Fitting an antibody to a bacterial ADP-ribosyl-(dinitrogen reductase) hydrolase

How do you hold a protein surface that mixes oily side chains, histidines and exposed acids across a few strands and loops? Nonpolar groups favor being covered, while polar groups give up water at a cost unless they find a new partner. That is the problem posed by this site on ADP-ribosyl-(dinitrogen reductase) hydrolase from Gammaproteobacteria. Everything said here about binding comes from computed structures, with nothing measured.

Here is the target, possibly one domain of the protein: MLEITDKIREKLKNKHNVSENMVREAFANRQGCFLKDQREKHGTIPPTHWFVSETDNGIKLKVCFIHLDGVFYIKTAYRANLSEQRIYEKYGS

And here is the starting antibody Fv: VH: QVQLVQSGAEVKKPGSSVKVSCKASGGTLYKYLVSWVRQAPGQGLEWMGGIVQIVDKTNYAQKFQGRVTITADESTSTAYMELSSLRSEDTAVYYCARSILIQENPYSSRFSGMAIWGQGTTVTVSS VL: QSALTQPASVSASPGQSITISCTGTSSNIGGYDEVSWYQQHPGKAPKLLIFDVSKRPSGVSHRFSGSKSGNTASLTISGLQAEDEADYYCASKAGVFVKVFGTGTKVTVL

Predicted complex (target, then binder):
């Protein structure tokens, strides 16, 4: 079960030009594993994780989430840069 | 040691509102399910609602939907419960409680029982 | 969600064992393995005794044990002592971040 709050939906649209449907497509098309977000200090609980996947029309999207009480809560999503794509290919595939 | 300290007793008239605070010391509320639970005189415990600030989510028991508002302030480690349109049957002790946070696997967490309770706040509604 | 059903009272002599039932539906006790039990002495806040059906927090006596079968959870207090005289409440997960309490049971030590 995937949840995008109104605050996050507005952030994704206004800051990143990413729709809720793009995030749902990226989840559905995911072929790699979830990677822990190493930018967070000392293994924060609940942990933030991320992946890179493609939308249905080929946009490579980085998606960051917290999985809590059976629900994926989206923290952010945006178009992955080359560095993020290489990291994910190396550690997520 | 984490402690939850609630604001003091309140006496209110019917139709007014009350806002009860719950401050954590020695820990945080931000990543936890914080619940509000009430107990009318001689009655049982009744779950009113809860907040999980880290994911910006609140849920309310259907009975209180529309009258209760639960909020939190990360900077002060304080949760709030506001109950509006008070009636005499709202006379009760109001508790805040913080649930256990369990990591089930590397990416997944959940909440369990309410391990840490505030001391309670008596709200009396009299005409 | 309707409150979970508990017996109004249970009594026994010191040293005996008692069992308190807590009955819900498939939407709470039957659907989740997240049942908790609370002890409340008069004028005090509730204290967590059991979580996740059968687990004890640190510092809770091994005399308290929990179980469930179908839509019914149970708390057993063995070796009953005077200080166990209190009100006992079950609670269950009833949805994402949603809880429901039982009606409460007054335990009397004879």
């Amino acid at each position: 079960m995937l949840e995008i709050t109104d605050k996050i939906r507005e952030k994704l649209k206004n800051k990143h030009n990413v729709s809720e449907n793009m995030v749902r497509e990226a989840f559905a098309n995911r072929q790699g594993c979830f990677l822990k977000d190493q930018r967070e200090k000392h293994g924060t609980i609940p942990p933030t994780h991320w992946f890179v996947s493609e939308t249905d029309n080929g946009i490579k999207l980085k998606v960051c989430f917290i999985h809590l009480d059976g629900v994926f809560y989206i923290k952010t999503a945006y178009r992955a840069n080359l560095s993020e794509q290489r990291i994910y290919e190396k550690y997520g595939s | 040691q984490v402690q939850l300290v609630q604001s003091g007793a309140e006496v209110k008239k019917p139709g007014s509102s009350v806002k009860v605070s719950c401050k954590a010391s020695g820990g945080t509320l931000y990543k936890y399910l914080v619940s509000w639970v009430r107990q009318a005189p001689g009655q049982g415990l009744e779950w009113m609602g809860g907040i999980v600030q880290i994911v910006d989510k609140t849920n309310y028991a259907q009975k209180f939907q529309g009258r209760v508002t639960i909020t939190a302030d990360e900077s002060t480690s304080t949760a709030y419960m506001e109950l509006s349109s008070l009636r005499s049957e709202d006379t009760a002790v109001y508790y805040c409680a913080r649930s256990i946070l369990i990591q089930e696997n590397p990416y997944s967490s959940r909440f369990s029982g309410m391990a840490i309770w505030g001391q309670g706040t008596t709200v009396t509604v009299s005409s | 969600q309707s409150a979970l059903t508990q017996p109004a009272s249970v009594s026994a002599s010191p040293g005996q064992s008692i069992t308190i039932s807590c009955t819900g539906t498939s939407s709470n006790i039957g659907g989740y393995d997240e049942v908790s039990w609370y002890q409340q002495h008069p004028g005090k806040a509730p204290k967590l005794l059991i979580f996740d059906v059968s687990k004890r927090p640190s510092g809770v006596s091994h005399r308290f044990s929990g179980s469930k079968s179908g839509n019914t959870a149970s708390l057993t207090i063995s070796g009953l002592q005077a200080e166990d005289e209190a009100d006992y409440y079950c609670a269950s997960k009833a949805g994402v971040f949603v809880k429901v309490f039982g009606t409460g049971t007054k335990v009397t030590v004879l």

Numbering runs sequentially along each chain. Antibody residues are labelled heavy or light, and all others belong to the target. At the outset, heavy CDR3 lies along H67, L68 and D69, with heavy CDR1, heavy CDR2 and light CDR3 around it. A script picks the swaps, and each mutant is built from, and compared with, the best design so far.

We begin in heavy CDR3 with Y107D and S109N. The tyrosine rests against F34, H49, H67 and F72, while the serine touches P46 and pairs its backbone with those of H67 and D69. The result is a large predicted loss. The asparagine keeps that pairing, but the aspartate leaves both phenylalanines, and heavy S108 loses H67. A short, charged side chain is probably a poor cover for this aromatic patch.

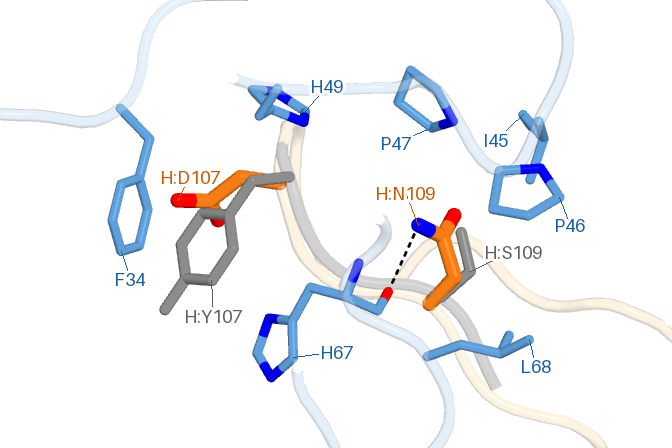
Heavy Y107D and S109N near target F34, P46, H49 and H67, with old side chains gray, new ones orange and target residues blue. The close-ups each come from a single predicted structure, whose polar contacts are dashed; a bond that most other predictions lack is treated as absent in the text.

Next come heavy D56A, Y107M and R110G. The aspartate only grazes T5 and K7, the tyrosine covers the aromatic patch, and the arginine leans on D69. Together the swaps are predicted to be harmless. Methionine keeps the tyrosine's partners and adds F65, while alanine and glycine make little contact. The patch seems to accept a sizeable nonpolar group even without a ring.

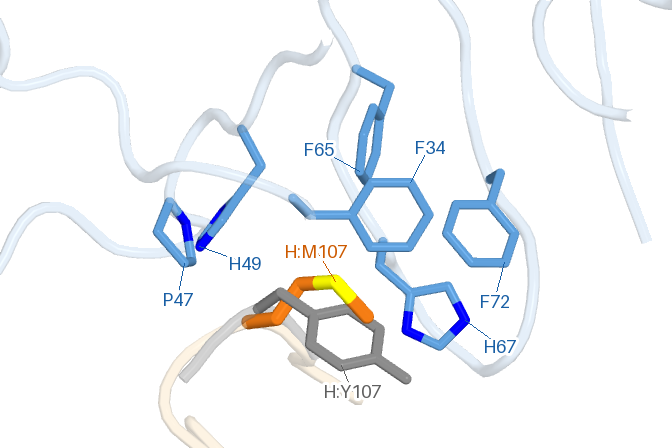
Heavy Y107M beside target F34, H49, F65, H67 and F72.

Now take heavy S109K with light F97I. The serine sits by P46, and the phenylalanine, in light CDR3, contacts L68, D69 and Y73. The modelled interaction gets weaker. Lysine retains the backbone pairing but loses P46, and isoleucine hardly reaches the target. Either loss could matter.

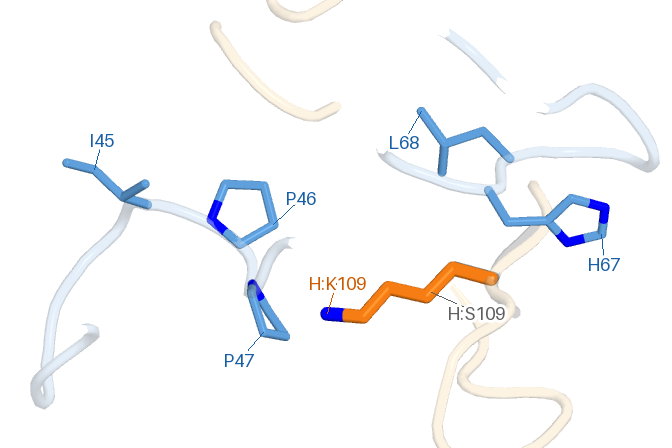
Heavy S109K near target P46, H67 and L68.

Heavy V52I, L101N and Y107R replace a valine that brushes L68, a leucine against I45, and the tyrosine on the aromatic patch. Predicted affinity is lower. Isoleucine stays marginal, and asparagine adds a hydrogen bond to the I45 backbone, but arginine gives up H67 and F72. As with aspartate, charge at heavy 107 appears to suit the patch poorly.

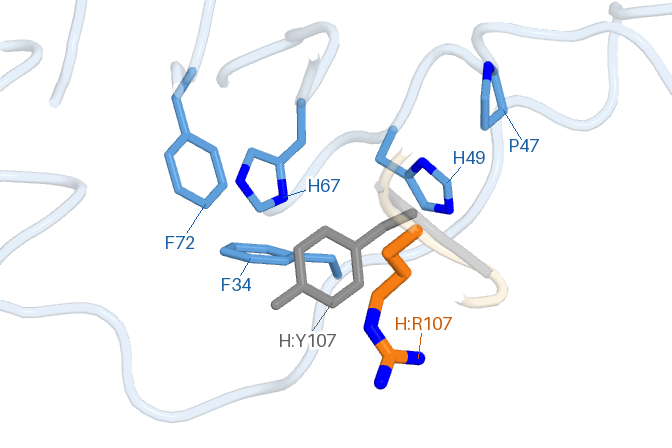
Heavy Y107R with target F34, H49, H67 and F72.

Consider heavy K57R, S109F and F111W. The lysine forms a salt bridge with E3, the serine touches P46, and the phenylalanine lies on L68 with its backbone hydrogen-bonded to D69. This mutant is expected to reduce affinity. The salt bridge survives and the new rings add contact with P47 and D69, yet the bond from heavy 111 disappears, and light F97 loses L68. Extra bulk may be displacing its neighbors.

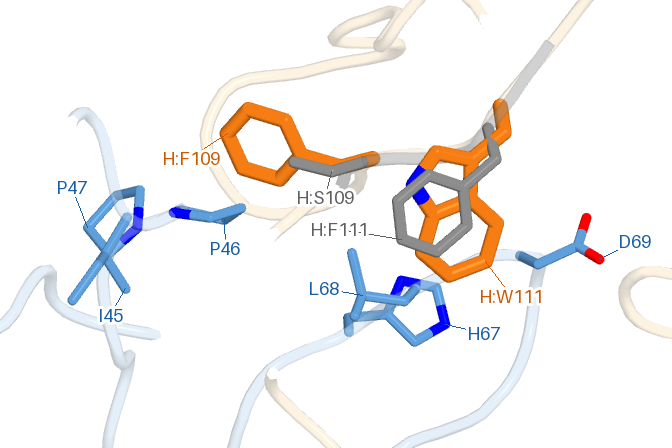
Heavy S109F and F111W around target P46, P47, L68 and D69.

Another mutant combines heavy D56E and S109T with light G95D. The aspartate is just within reach of T5 and K7, the serine meets P46, and the glycine skims D69. The combination is predicted to be harmful. Glutamate gains a salt bridge with K7, but threonine loses P46, and the new aspartate finds no lasting partner. Perhaps a peripheral salt bridge cannot repay a poorer central fit.

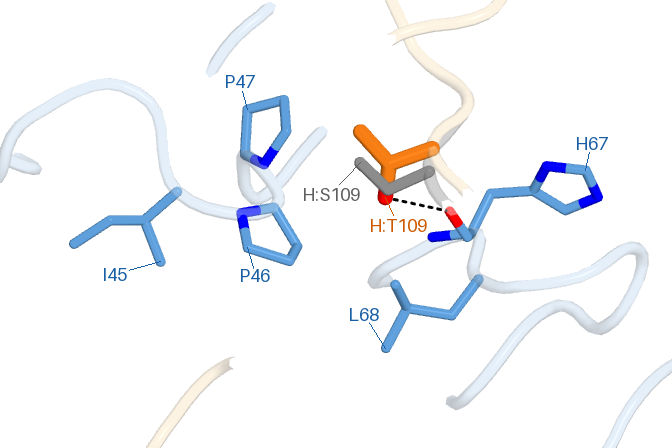
Heavy S109T near target P46, H67 and L68.

What about heavy V55L and L101I with light V96I? In that order, the original residues contact L68 and Y73, then I45, then V71. We get a predicted loss. Heavy L55 adds I66 and heavy I101 keeps I45, while light I96 only grazes V71 and Y73. Nonpolar side chains of similar chemistry can differ in fit, and the loosened contact with V71 may be the cost here.

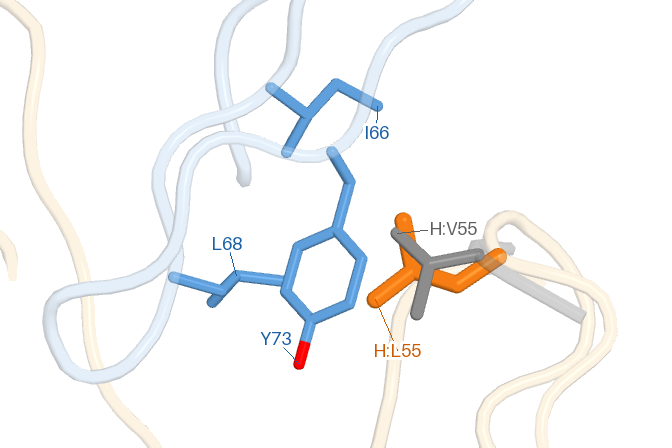
Heavy V55L against target I66, L68 and Y73.

Heavy V55I and R110D change the valine on L68 and Y73 and the arginine on D69. Affinity is expected to fall. Isoleucine retains only Y73. The aspartate hydrogen-bonds to the D69 backbone but brings negative charges together, so repulsion is a plausible contributor.

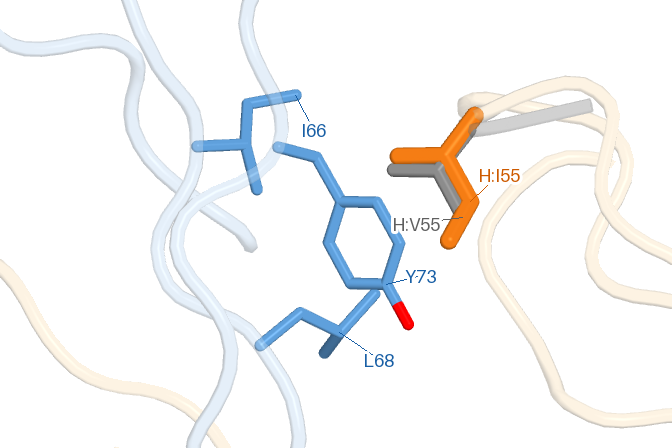
Heavy V55I beside target I66, L68 and Y73.

We turn to heavy S108P and light F97Y. The serine hydrogen-bonds to H67, and the phenylalanine spans L68, D69 and Y73. The modelled interaction becomes far weaker, and the antibody cannot be placed reliably. Proline restricts the backbone and might distort heavy CDR3, but we have no trustworthy contacts to test that idea.

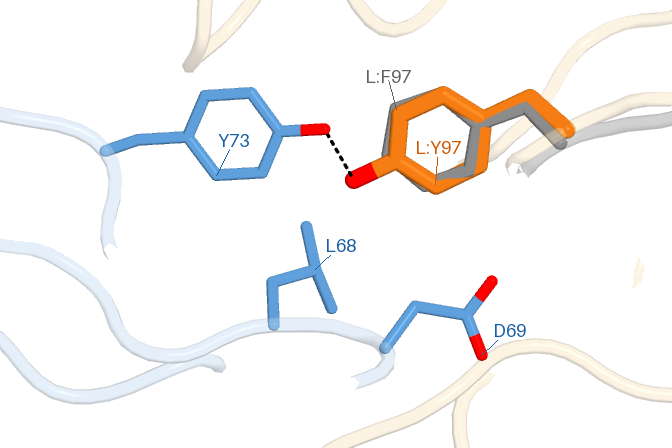
Light F97Y with target L68, D69 and Y73.

Heavy V55I is then paired with heavy S108L, altering the valine on L68 and Y73 and the serine bonded to H67. Predicted affinity drops. This time isoleucine keeps the valine's partners. Leucine touches H67 without a hydrogen bond, and heavy F111 loses its backbone bond to D69, which suggests a less favorable seating of the loop.

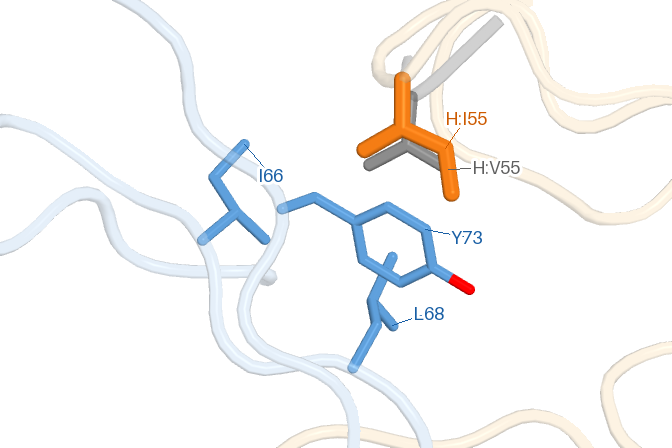
Heavy V55I near target I66, L68 and Y73.

Heavy Y107F and light F97N alter the ring on the aromatic patch and the ring across L68, D69 and Y73. Predicted affinity is about unchanged. Heavy F107 covers the patch, including F65, so the tyrosine hydroxyl looks dispensable. Light N97 trades its packing for a hydrogen bond to Y73, so a ring may not be essential there, although the swaps could offset each other.

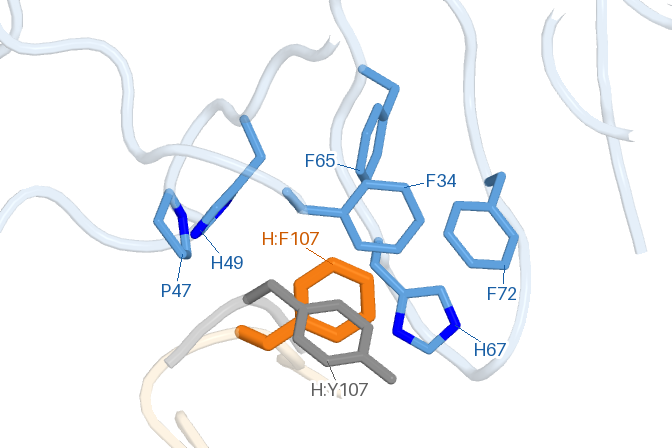
Heavy Y107F among target F34, H49, F65, H67 and F72.

Now we have heavy L101I and P106G with light K99W. The leucine touches I45, the proline's backbone hydrogen-bonds to H49, and the lysine has no stable target contact. This set is predicted to be helpful and becomes the best design so far. Isoleucine reaches P46 as well as I45, glycine barely meets H49, and tryptophan stays off the target. Light E34 also no longer sits close to D69, possibly easing repulsion. Heavy L101I appeared in a losing mutant too, so we cannot credit it alone.

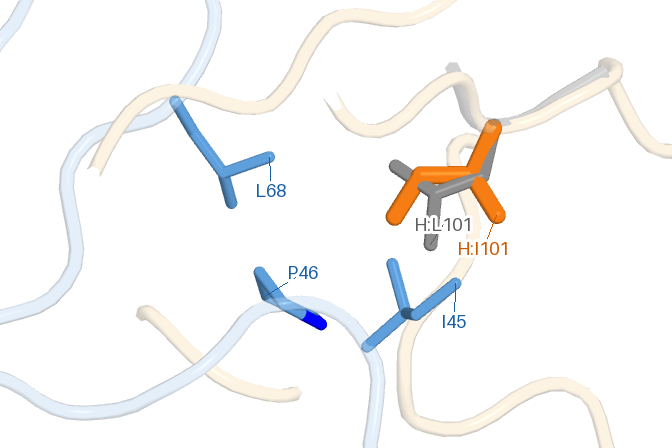
Heavy L101I next to target I45 and P46.

On that background come heavy Q103K and light K93R. The glutamine rests on P47, and the lysine forms a salt bridge with D69. The modelled interaction gets stronger, and both swaps are carried forward. Heavy K103 touches I45 as well as P47, while light R93 lies against D69 and hydrogen-bonds to its backbone. Long side chains can offer packing as well as charge, which may explain the gain.

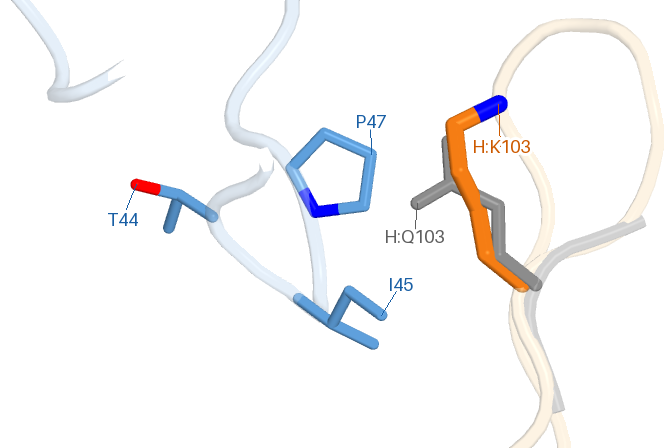
Heavy Q103K near target T44, I45 and P47.

Heavy S109V and R110F replace the serine by P46 and the arginine on D69. They are expected to reduce affinity greatly. Valine adds L68 and keeps the backbone pairing, and phenylalanine still touches D69, but heavy K31 loses its hydrogen bond to I45. The contacts hardly explain so large a drop, though covering an acid with a nonpolar ring could be costly.

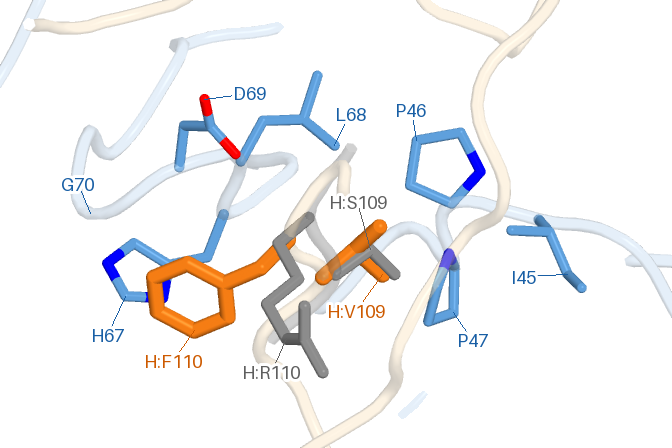
Heavy S109V and R110F beside target P46, H67, L68 and D69.

Take heavy K31N and S108R. The lysine, in heavy CDR1, touches I45 and P46 and hydrogen-bonds to the I45 backbone, while the serine bonds to H67. Here we see a predicted gain, making this the best design so far. Asparagine keeps only the hydrogen bond, arginine lies against H67 without one, and heavy Y107 reaches F65. The serine's bond is apparently not required, but the contacts leave the gain largely unexplained.

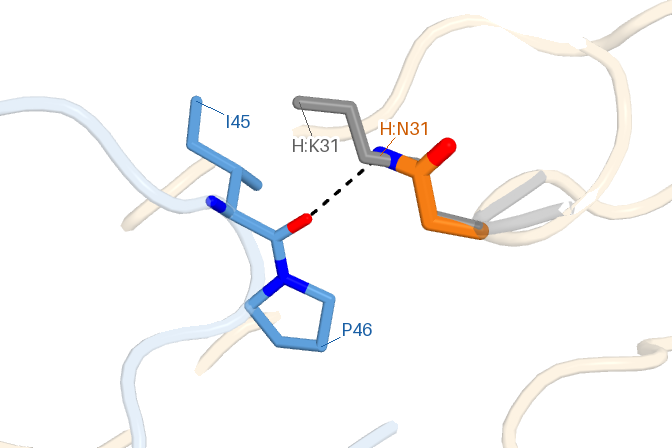
Heavy K31N beside target I45 and P46.

Heavy I54F, I101V and S109P change an isoleucine on P46 and I66, another on I45, and the serine paired with H67 and D69. Predicted affinity is much lower, and no dependable binding arrangement emerges. Proline lacks a backbone amide hydrogen and could break that pairing, although the other swaps may contribute.

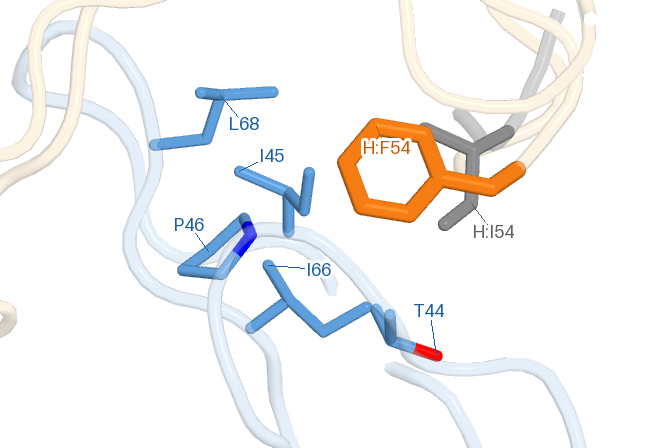
Heavy I54F with target I45, P46, I66 and L68.

The overall best design therefore carries heavy K31N, L101I, Q103K, P106G and S108R, plus light K93R and K99W. Its interface is confidently modelled, and its predicted affinity is far higher than at the start.

Its sequence is: VH: QVQLVQSGAEVKKPGSSVKVSCKASGGTLYNYLVSWVRQAPGQGLEWMGGIVQIVDKTNYAQKFQGRVTITADESTSTAYMELSSLRSEDTAVYYCARSIIIKENGYRSRFSGMAIWGQGTTVTVSS VL: QSALTQPASVSASPGQSITISCTGTSSNIGGYDEVSWYQQHPGKAPKLLIFDVSKRPSGVSHRFSGSKSGNTASLTISGLQAEDEADYYCASRAGVFVWVFGTGTKVTVL

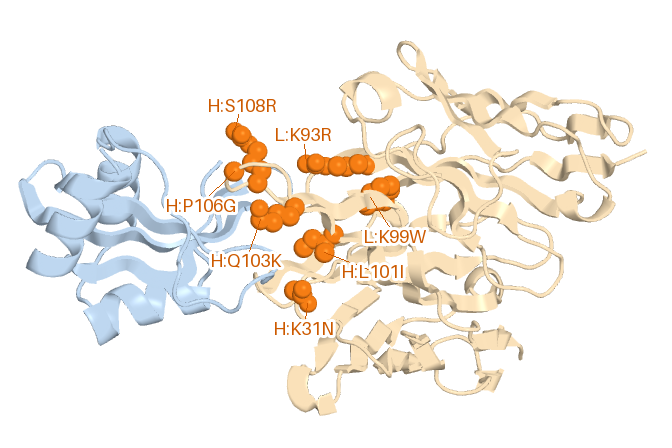
The final complex, with the target pale blue, the antibody pale orange, and side chains that differ from the start as orange spheres.

So what does this target want? Because the swaps come in groups, our conclusions about single positions are inferences. The predictions favor a large, uncharged side chain at heavy 107, such as tyrosine, phenylalanine or methionine, over the patch of F34, H49, F65, H67 and F72. They favor serine at heavy 109, with its backbone paired to H67 and D69, since every mutant replacing it fares worse. Around D69 they favor arginine at light 93, and tolerate arginine or glycine at heavy 110.

The best design surrounds this core with nonpolar contacts: heavy I101 on I45, heavy I54 and V55 on I66, heavy F111 and light F97 on L68, and light V96 on V71. Heavy R108 lies on H67, heavy N31 bonds to the I45 backbone, and heavy K57 pairs with E3. The predictions argue against charge at heavy 107, proline at heavy 108 or 109, an acid or a ring at heavy 110, and added bulk at heavy 55.